# Redesigning a nanobody against minor tail protein

Target, minor tail protein: MAEGWTKDPGAKLDYHFDWIRWLEAGESITTSTFEVTAGLTVENTENVATNTTVWLSGGQRGQAYTITNRVVTSAGRIDERSAILRVRDR

Starting nanobody, numbered sequentially along the chain: QVQLQESGGGLVQAGGSLRLSCATSTHLYNLAAVAWFRQAPGKEREFVAVLRLLLDKTDYANSVKNRFTISRDNAKNTVYLQMNSLKPEDTAVYYCAAAQAVTVADNPESYNNWGQGTQVTVSS

Here is the predicted structure of the unmutated complex.
């Protein structure tokens, strides 16, 4: 599977980053931040246990957007991941 | 809640310089963006400059490009706005703003944390 997300233009959906394989035992996410390419709307964000979540709406059909998530952990570790979201039918 | 405190405003002659500071109550790695906006009497709050912390990129309003520089000091949890070649048109209350998620960085509605503002007055 390519590392990519999709949504319909009119959809508002949640997208997740799963950090469990990167986190150490007993380590938790304390802070999560997001950078999202202009054209999408960030509706909400959350982090629960080992996952971070961003809710996204908008975007133009046929366009791709980069979502970057940075986390800071209970152990002071910091890392970033990115995903590509393509807006298309289905 | 992130708290922001601006300082460094004041009265300056046209052509002069000021440096504004925005002290944050959190480490800058906990933020996606820190931006400066300004508001003159009777006008809407307008974008001045932004530091996009995940991208490590800066951007500026056209009216201040090449005169203003945004920078940071991570050790002090502080973002700066260096304002050179000041003009009377730059007179305004300058606000620091921060967000934990950002997409449209020049829109005030993208920011959920604001300072109280610092007055900058540029005389002819």
């Amino acid at each position: 599977m390519a590392e990519g997300w999709t949504k319909d233009p009119g959809a508002k959906l949640d997208y997740h980053f799963d950090w469990i394989r990167w986190l150490e035992a007993g380590e938790s996410i304390t802070t999560s931040t997001f950078e999202v390419t202009a054209g999408l709307t960030v509706e909400n964000t959350e982090n629960v246990a080992t996952n971070t979540t961003v809710w996204l709406s908008g975007g133009q059909r046929g366009q791709a957007y980069t979502i970057t998530n940075r986390v800071v952990t209970s152990a002071g570790r910091i890392d970033e991941r990115s995903a590509i979201l393509r807006v298309r039918d289905r | 809640q992130v708290q922001l405190q601006e300082s460094g405003g004041g009265l300056v002659q046209a052509g002069g310089s000021l440096r504004l500071s925005c002290a944050t109550s959190t480490h800058l790695y906990n933020l996606a963006a820190v931006a400066w906006f300004r508001q003159a009497p009777g006008k809407e709050r307008e974008f001045v400059a932004v530091l996009r912390l995940l991208l490590d990129k800066t951007d500026y309003a056209n009216s201040v490009k090449n005169r203003f520089t945004i920078s940071r000091d991570n050790a002090k949890n502080t973002v700066y706005l260096q304002m050179n070649s000041l003009k009377p048109e730059d007179t305004a209350v300058y606000y620091c703003a921060a967000a934990q998620a950002v997409t449209v960085a020049d829109n005030p509605e993208s920011y959920n944390n604001w300072g109280q503002g610092t007055q900058v007055t540029v005389s002819s």

All structures and effects described here were predicted by computer and assessed at the interface, not measured.

## Design 1: L54I

Leu54, in the nanobody's CDR2, lay against target strand residues Thr33, Phe34, Glu35, Thr68 and Arg70. With isoleucine there, the design ranked higher and became the parent for further replacements. Ile54 kept the same neighbours, while the binder's Ala101 gained contact with target Val42. Branching nearer the backbone may have fitted these strands better.

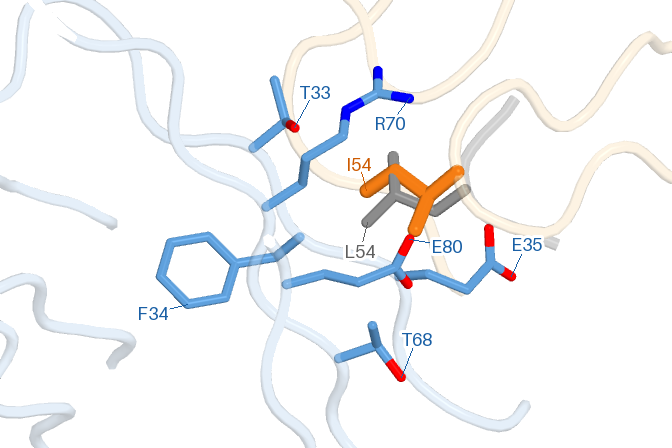
L54I, with the old side chain gray, the new one orange, and target Thr33, Phe34, Glu35, Thr68 and Arg70 blue. Throughout, dashed lines are the polar contacts of just the one model drawn; a bond that most other predictions lack is treated as absent in the text.

## Design 2: L53V

The backbone of CDR2's Leu53 hydrogen-bonded to target Arg70. Shortening the side chain to valine sharply decreased predicted affinity, and the parent stayed. No reliable binding position emerged. Leucine may have supported the loop shape that this bond required.

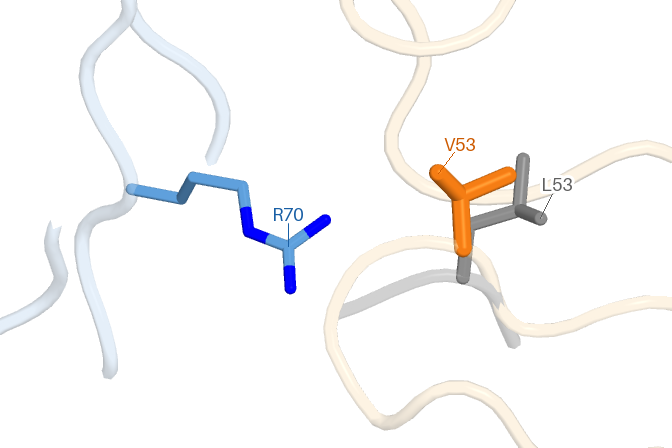
L53V beside target Arg70.

## Design 3: L28E/L55F/V102I

Leu28 in CDR1 grazed target Arg70. Leu55 in CDR2 and Val102 in CDR3 touched target Glu35, and Val102 also formed backbone hydrogen bonds with target Phe34 and Val36. The combination ranked far below the parent. It could not be placed convincingly, and no single replacement could be blamed.

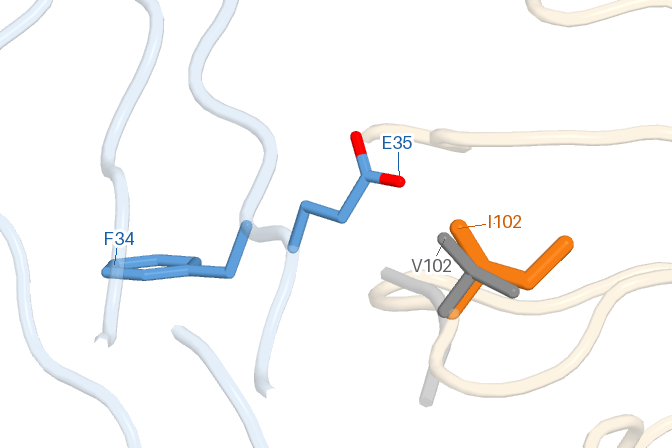
V102I beside target Phe34 and Glu35.

## Design 4: Y29F

Tyr29 in CDR1 rested on target Ile78 and hydrogen-bonded through its backbone to target Arg70. Removing its hydroxyl left predicted affinity about the same, so the parent was retained. Phenylalanine preserved both contacts, suggesting that the hydroxyl contributed little.

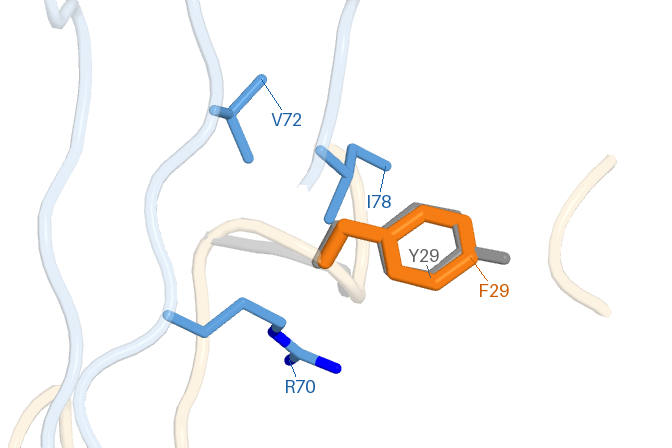
Y29F near target Arg70, Val72 and Ile78.

## Design 5: L55K/V102I

Leu55 and Val102 both touched target Glu35, with Val102 also pairing with the backbone of target Phe34 and Val36. The modelled interaction got stronger, and both replacements were carried forward.

Lys55 stayed against Glu35 and added packing and a hydrogen bond to target Thr68, while Ile102 kept valine's contacts. The binder's Ile54 lost touch with Thr68, and its Thr103 lost a bond to target Leu40. Lysine plausibly suited this polar, acidic patch, though neither replacement was tested alone.

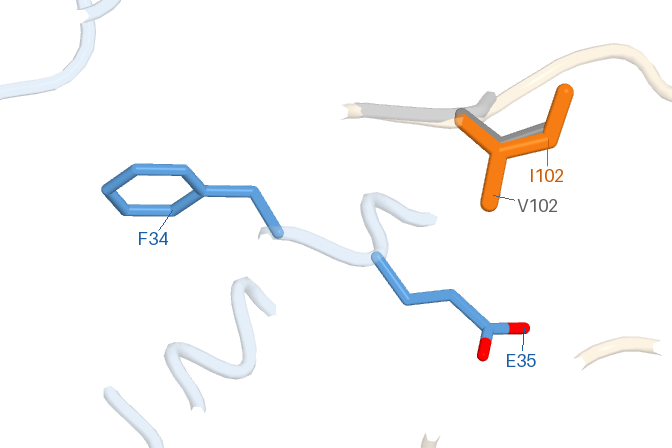
V102I alongside target Phe34 and Glu35.

## Design 6: I54K

Ile54 sat against target Thr33, Phe34, Glu35 and Arg70. Lysine was expected to hurt badly and was not kept. The binding arrangement became uncertain, perhaps because a flexible, positive side chain replaced compact hydrophobic packing beside the positive Arg70.

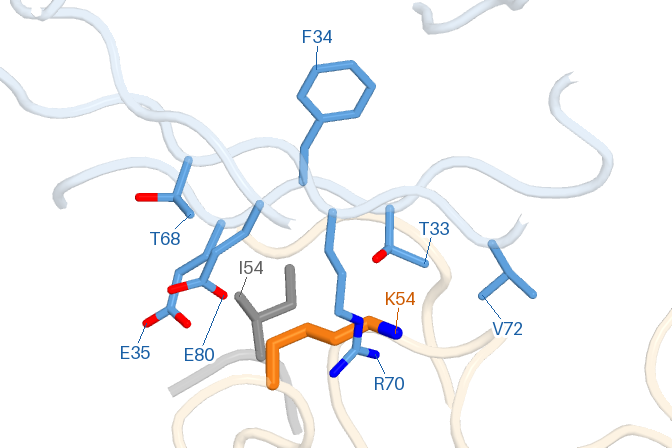
I54K overlaid on the parent's pose, near target Thr33, Phe34, Glu35 and Arg70.

## Design 7: A32T/R52L/I54T

Ala32 in CDR1 brushed target Thr33 and Phe34, Arg52 in CDR2 formed a salt bridge with target Glu35, and Ile54 covered those residues and target Arg70. Predicted affinity fell steeply from the parent's. No dependable complex emerged. Leucine could not form the salt bridge and threonine offered less hydrophobic surface than isoleucine, so either loss may have mattered.

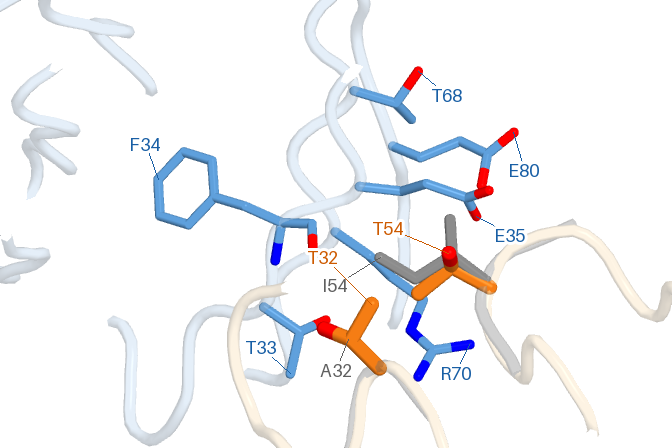
I54T and A32T overlaid on the parent's pose, near target Thr33, Phe34, Glu35 and Arg70.

## Design 8: Y29F/T103K

Tyr29 contacted target Arg70 and Ile78. Thr103 in CDR3 leaned on target Val36 and hydrogen-bonded to the target backbone at Val36, Thr37 and Ala38. The pair ranked far lower and was dropped. Its placement was unresolved, but since Y29F had been neutral in an earlier parent, lysine was the likelier cause.

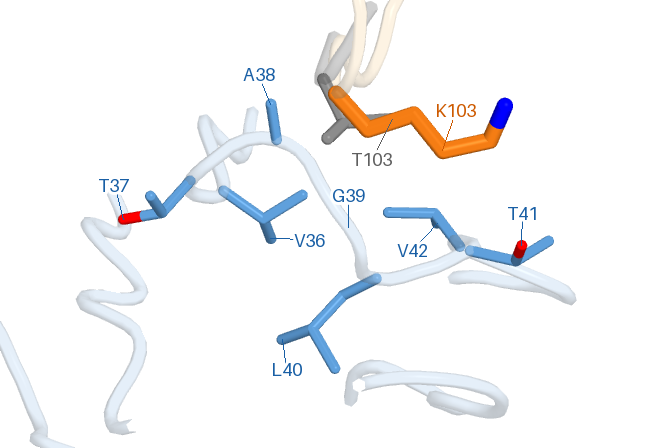
T103K beside the target segment from Val36 to Val42.

## Design 9: T103Y/V104D/S110N

Within CDR3, Thr103 bonded to the target backbone from Val36 to Ala38, Val104 touched target Ala38, and Ser110 had no consistent partner. Predicted affinity increased, making this the new parent.

Tyr103 lay across target Leu40, Thr41 and Val42, and the binder's Ala32 settled against target Thr33. Neither Asp104 nor Asn110 made lasting contact. The ring's packing on a partly hydrophobic strand may explain the gain, although its share was not isolated.

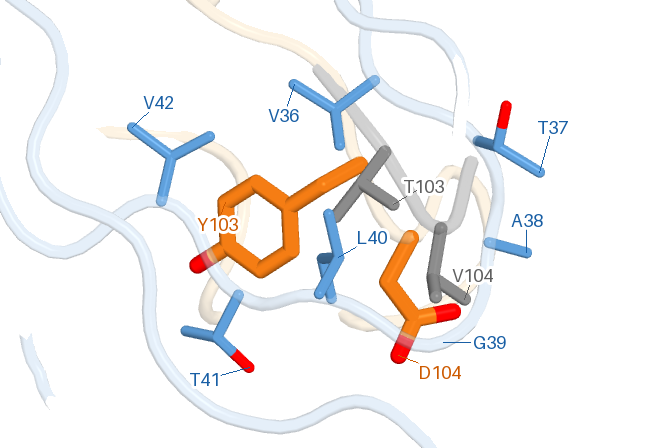
T103Y and V104D along target Val36 to Val42.

## Design 10: T58S

Thr58 in CDR2 had no regular contact with the target. Serine made little difference to the ranking, and the parent stayed. It found no partner either, so the missing methyl group probably had no role at the interface.

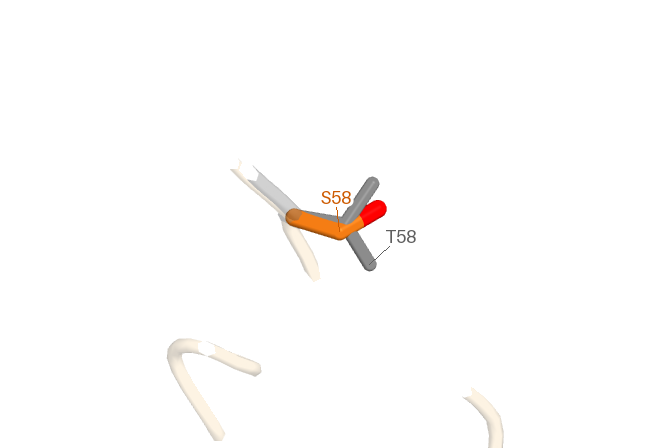
T58S, with no target residue close enough to be drawn.

## Design 11: Y103R

Tyr103 spanned target Leu40, Thr41 and Val42. With arginine, the modelled interaction got much weaker, so tyrosine remained. The variant had no well-defined position on the target. A long, positive side chain probably suited this partly hydrophobic patch poorly, echoing the design containing Lys103.

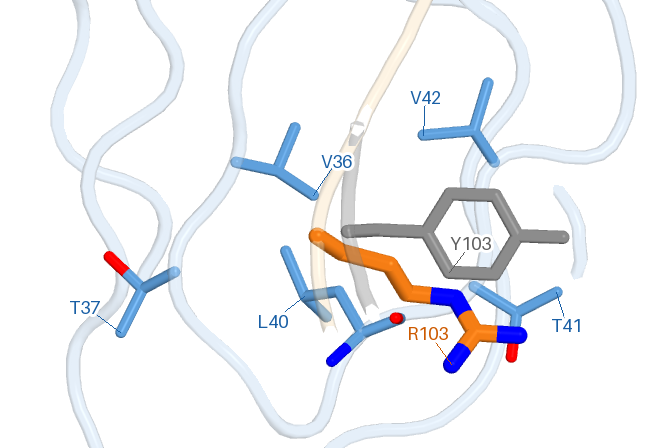
Y103R near target Leu40, Thr41 and Val42.

## Design 12: A32S/A101R/Y103H

Ala32 touched target Thr33, Ala101 touched target Val42, and Tyr103 covered target Leu40 to Val42. Together the replacements were expected to hurt severely, and none was kept. New contacts could not be assigned. Crowding from arginine in an alanine's space was one possible cause.

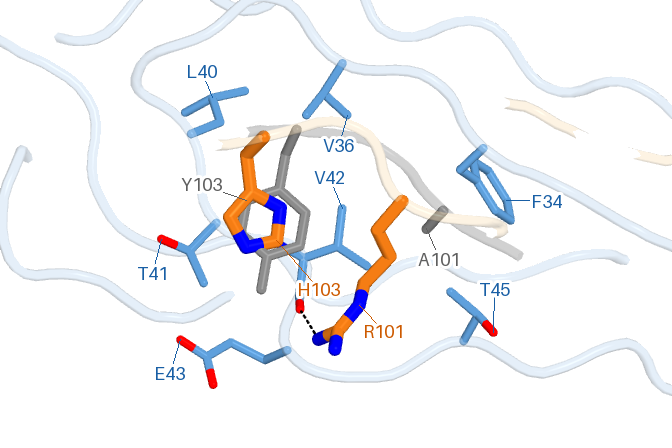
Y103H and A101R near target Val36, Leu40, Thr41 and Val42.

## Design 13: N30Q/K55S/Y103A

Asn30 in CDR1 hydrogen-bonded to target Thr31, Lys55 did so to target Thr68, and Tyr103 lay over target Leu40 to Val42. The design ranked about level with the parent, which was retained.

Gln30 touched Thr31 without the bond, Ser55 hydrogen-bonded to target Glu35, and Ala103 met target Val36. The binder's Arg52 traded its salt bridge for packing, and its Ala32 and Ala101 lost contacts, while its Ile54 and Asp104 reached target Glu80 and Ala38, respectively. Gains may have offset losses; the ring at 103 was evidently dispensable in this combination.

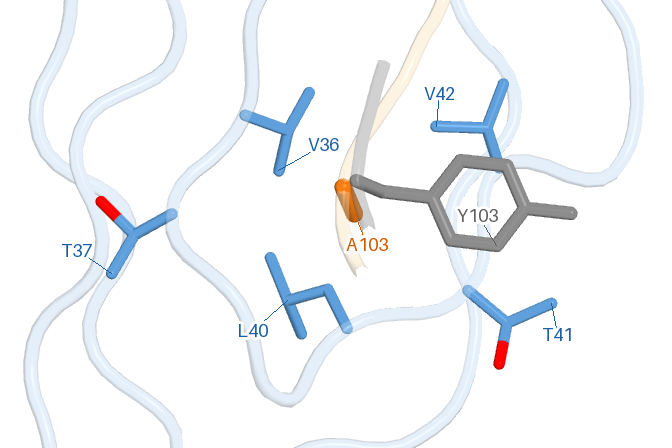
Y103A near target Val36, Leu40, Thr41 and Val42.

## Design 14: L28N/Q100V

Leu28 only skimmed target Arg70, whereas Gln100 in CDR3 paired backbone to backbone with target Phe34. A large decrease in predicted affinity left the parent in place. No trustworthy arrangement was found. Either replacement could have altered the shape of its loop.

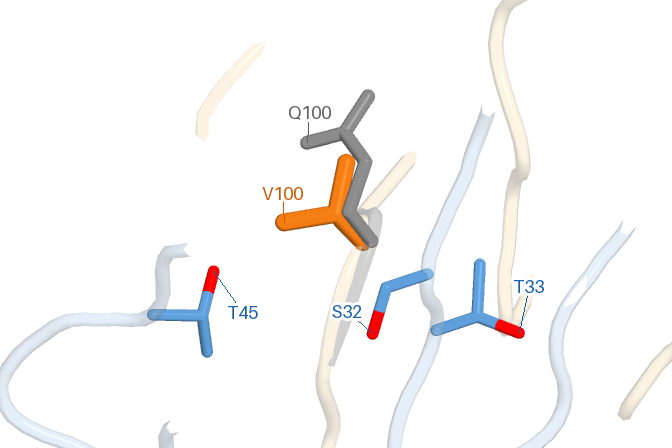
Q100V overlaid on the parent's pose, near target Ser32, Thr33 and Thr45.

## Design 15: L53N

Leu53 still made its backbone hydrogen bond to target Arg70. Asparagine, similar in size but polar, ranked far lower and was discarded. As with valine, the complex was poorly defined, suggesting that both leucine's shape and its hydrophobicity mattered.

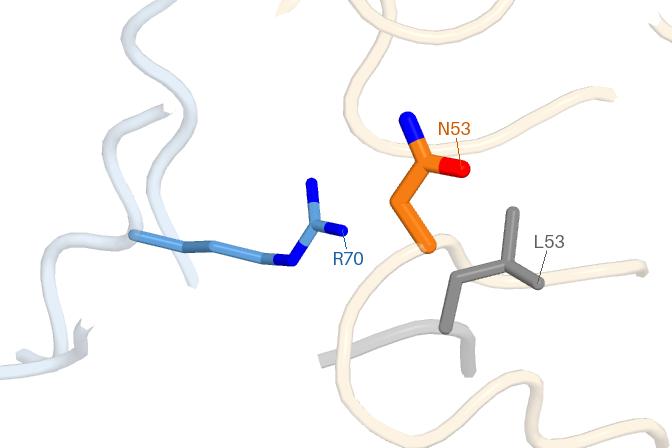
L53N beside target Arg70.

## Design 16: Y29E

Tyr29 lay on target Ile78, with its backbone bonded to target Arg70. Glutamate was expected neither to help nor to hurt appreciably, and tyrosine stayed. Glu29 touched target Val72 and Ile78 but lacked the Arg70 bond, and the binder's Lys55 lost its bond to target Thr68. Glutamate's methylene groups may have supplied enough packing without a ring.

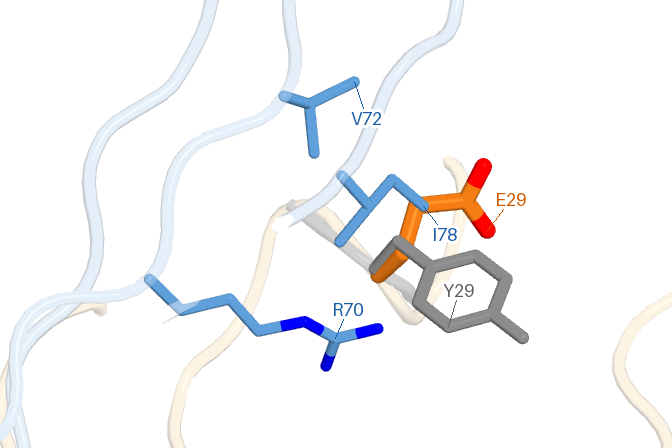
Y29E near target Arg70, Val72 and Ile78.

## Design 17: I54L/I102V/Y103N

Ile54 lay against target Thr33 to Glu35 and Arg70, Ile102 ran along target Phe34 to Val36, and Tyr103 covered target Leu40 to Val42. The modelled interaction became far weaker than the parent's.

Leu54 and Val102, both starting residues, kept those contacts, and Leu54 added target Thr68. Asn103 touched Val36 and bonded to Leu40's backbone. The binder's Asp104 reached target Ala38 and Gly39, while its Ala32 left Thr33. These contacts did not readily explain so large a loss.

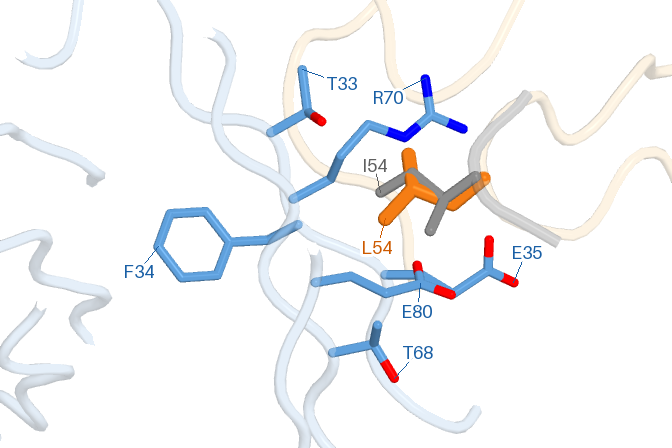
I54L among target Thr33, Phe34, Glu35, Thr68 and Arg70.

## Design 18: L28R

Leu28 made only glancing contact with target Arg70. Arginine greatly decreased predicted affinity and was not adopted. No clear binding mode remained. So slight a contact hardly explained this, although charge repulsion or a change in CDR1's shape could have contributed.

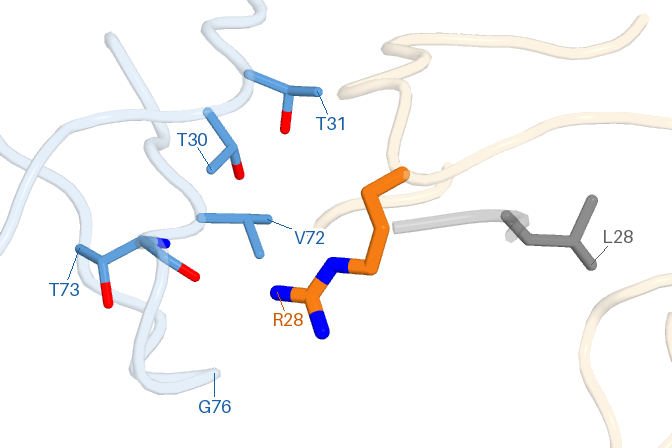
L28R overlaid on the parent's pose, near target Thr30, Thr31 and Val72.

## Design 19: K55R/A99V/E109N

Lys55 touched and hydrogen-bonded to target Thr68, while Ala99 and Glu109 in CDR3 had no stable target partners. The ranking hardly moved, and the parent stood. Arg55 kept the bond and touched target Glu35, Val99 and Asn109 remained unengaged, and the binder's Ala32 lost target Thr33. Arginine apparently filled much the same role as lysine.

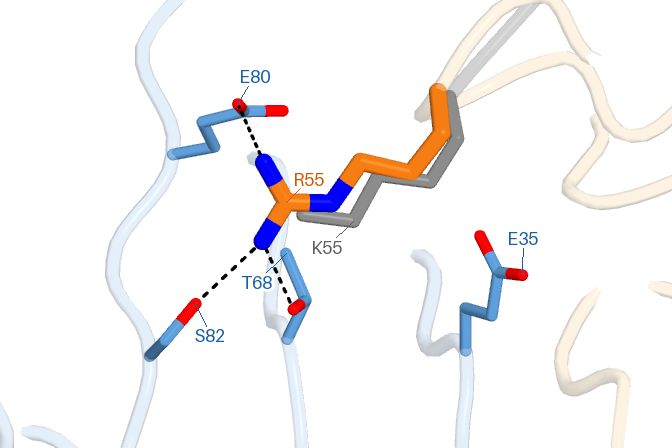
K55R near target Glu35, Thr68, Glu80 and Ser82.

## What this target wants from a binder

Design 9 was the best overall. It carried L54I/L55K/V102I/T103Y/V104D/S110N and ranked far above the start, with a confidently modelled interface.

Final sequence: QVQLQESGGGLVQAGGSLRLSCATSTHLYNLAAVAWFRQAPGKEREFVAVLRLIKDKTDYANSVKNRFTISRDNAKNTVYLQMNSLKPEDTAVYYCAAAQAIYDADNPENYNNWGQGTQVTVSS

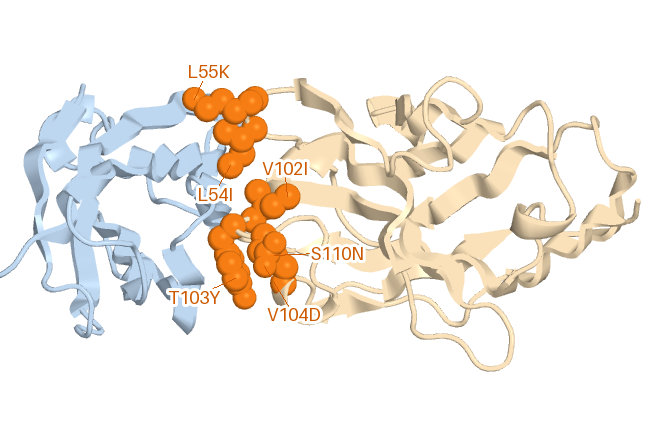
The final complex, with the target pale blue, the binder pale orange and side chains that differ from the start as orange spheres.

The predictions favor a binder that holds the target's strands with both CDR2 and CDR3. In CDR2, that means leucine at 53, isoleucine at 54, and Arg52 facing target Glu35. Position 55 suits a side chain that can hydrogen-bond: lysine, or arginine or serine in the combinations tried.

In CDR3, they favor keeping Gln100 and Ile102 paired with the backbone of target Phe34 and Val36, with a small Ala101 and an aromatic Tyr103 against target Val42. In CDR1, position 29 is permissive, accepting tyrosine, phenylalanine or glutamate against target Ile78.

The predictions argue against positive charges at binder positions 54 and 103, and against replacing Leu53 or making Leu28 polar, however little those leucine side chains appear to touch the target.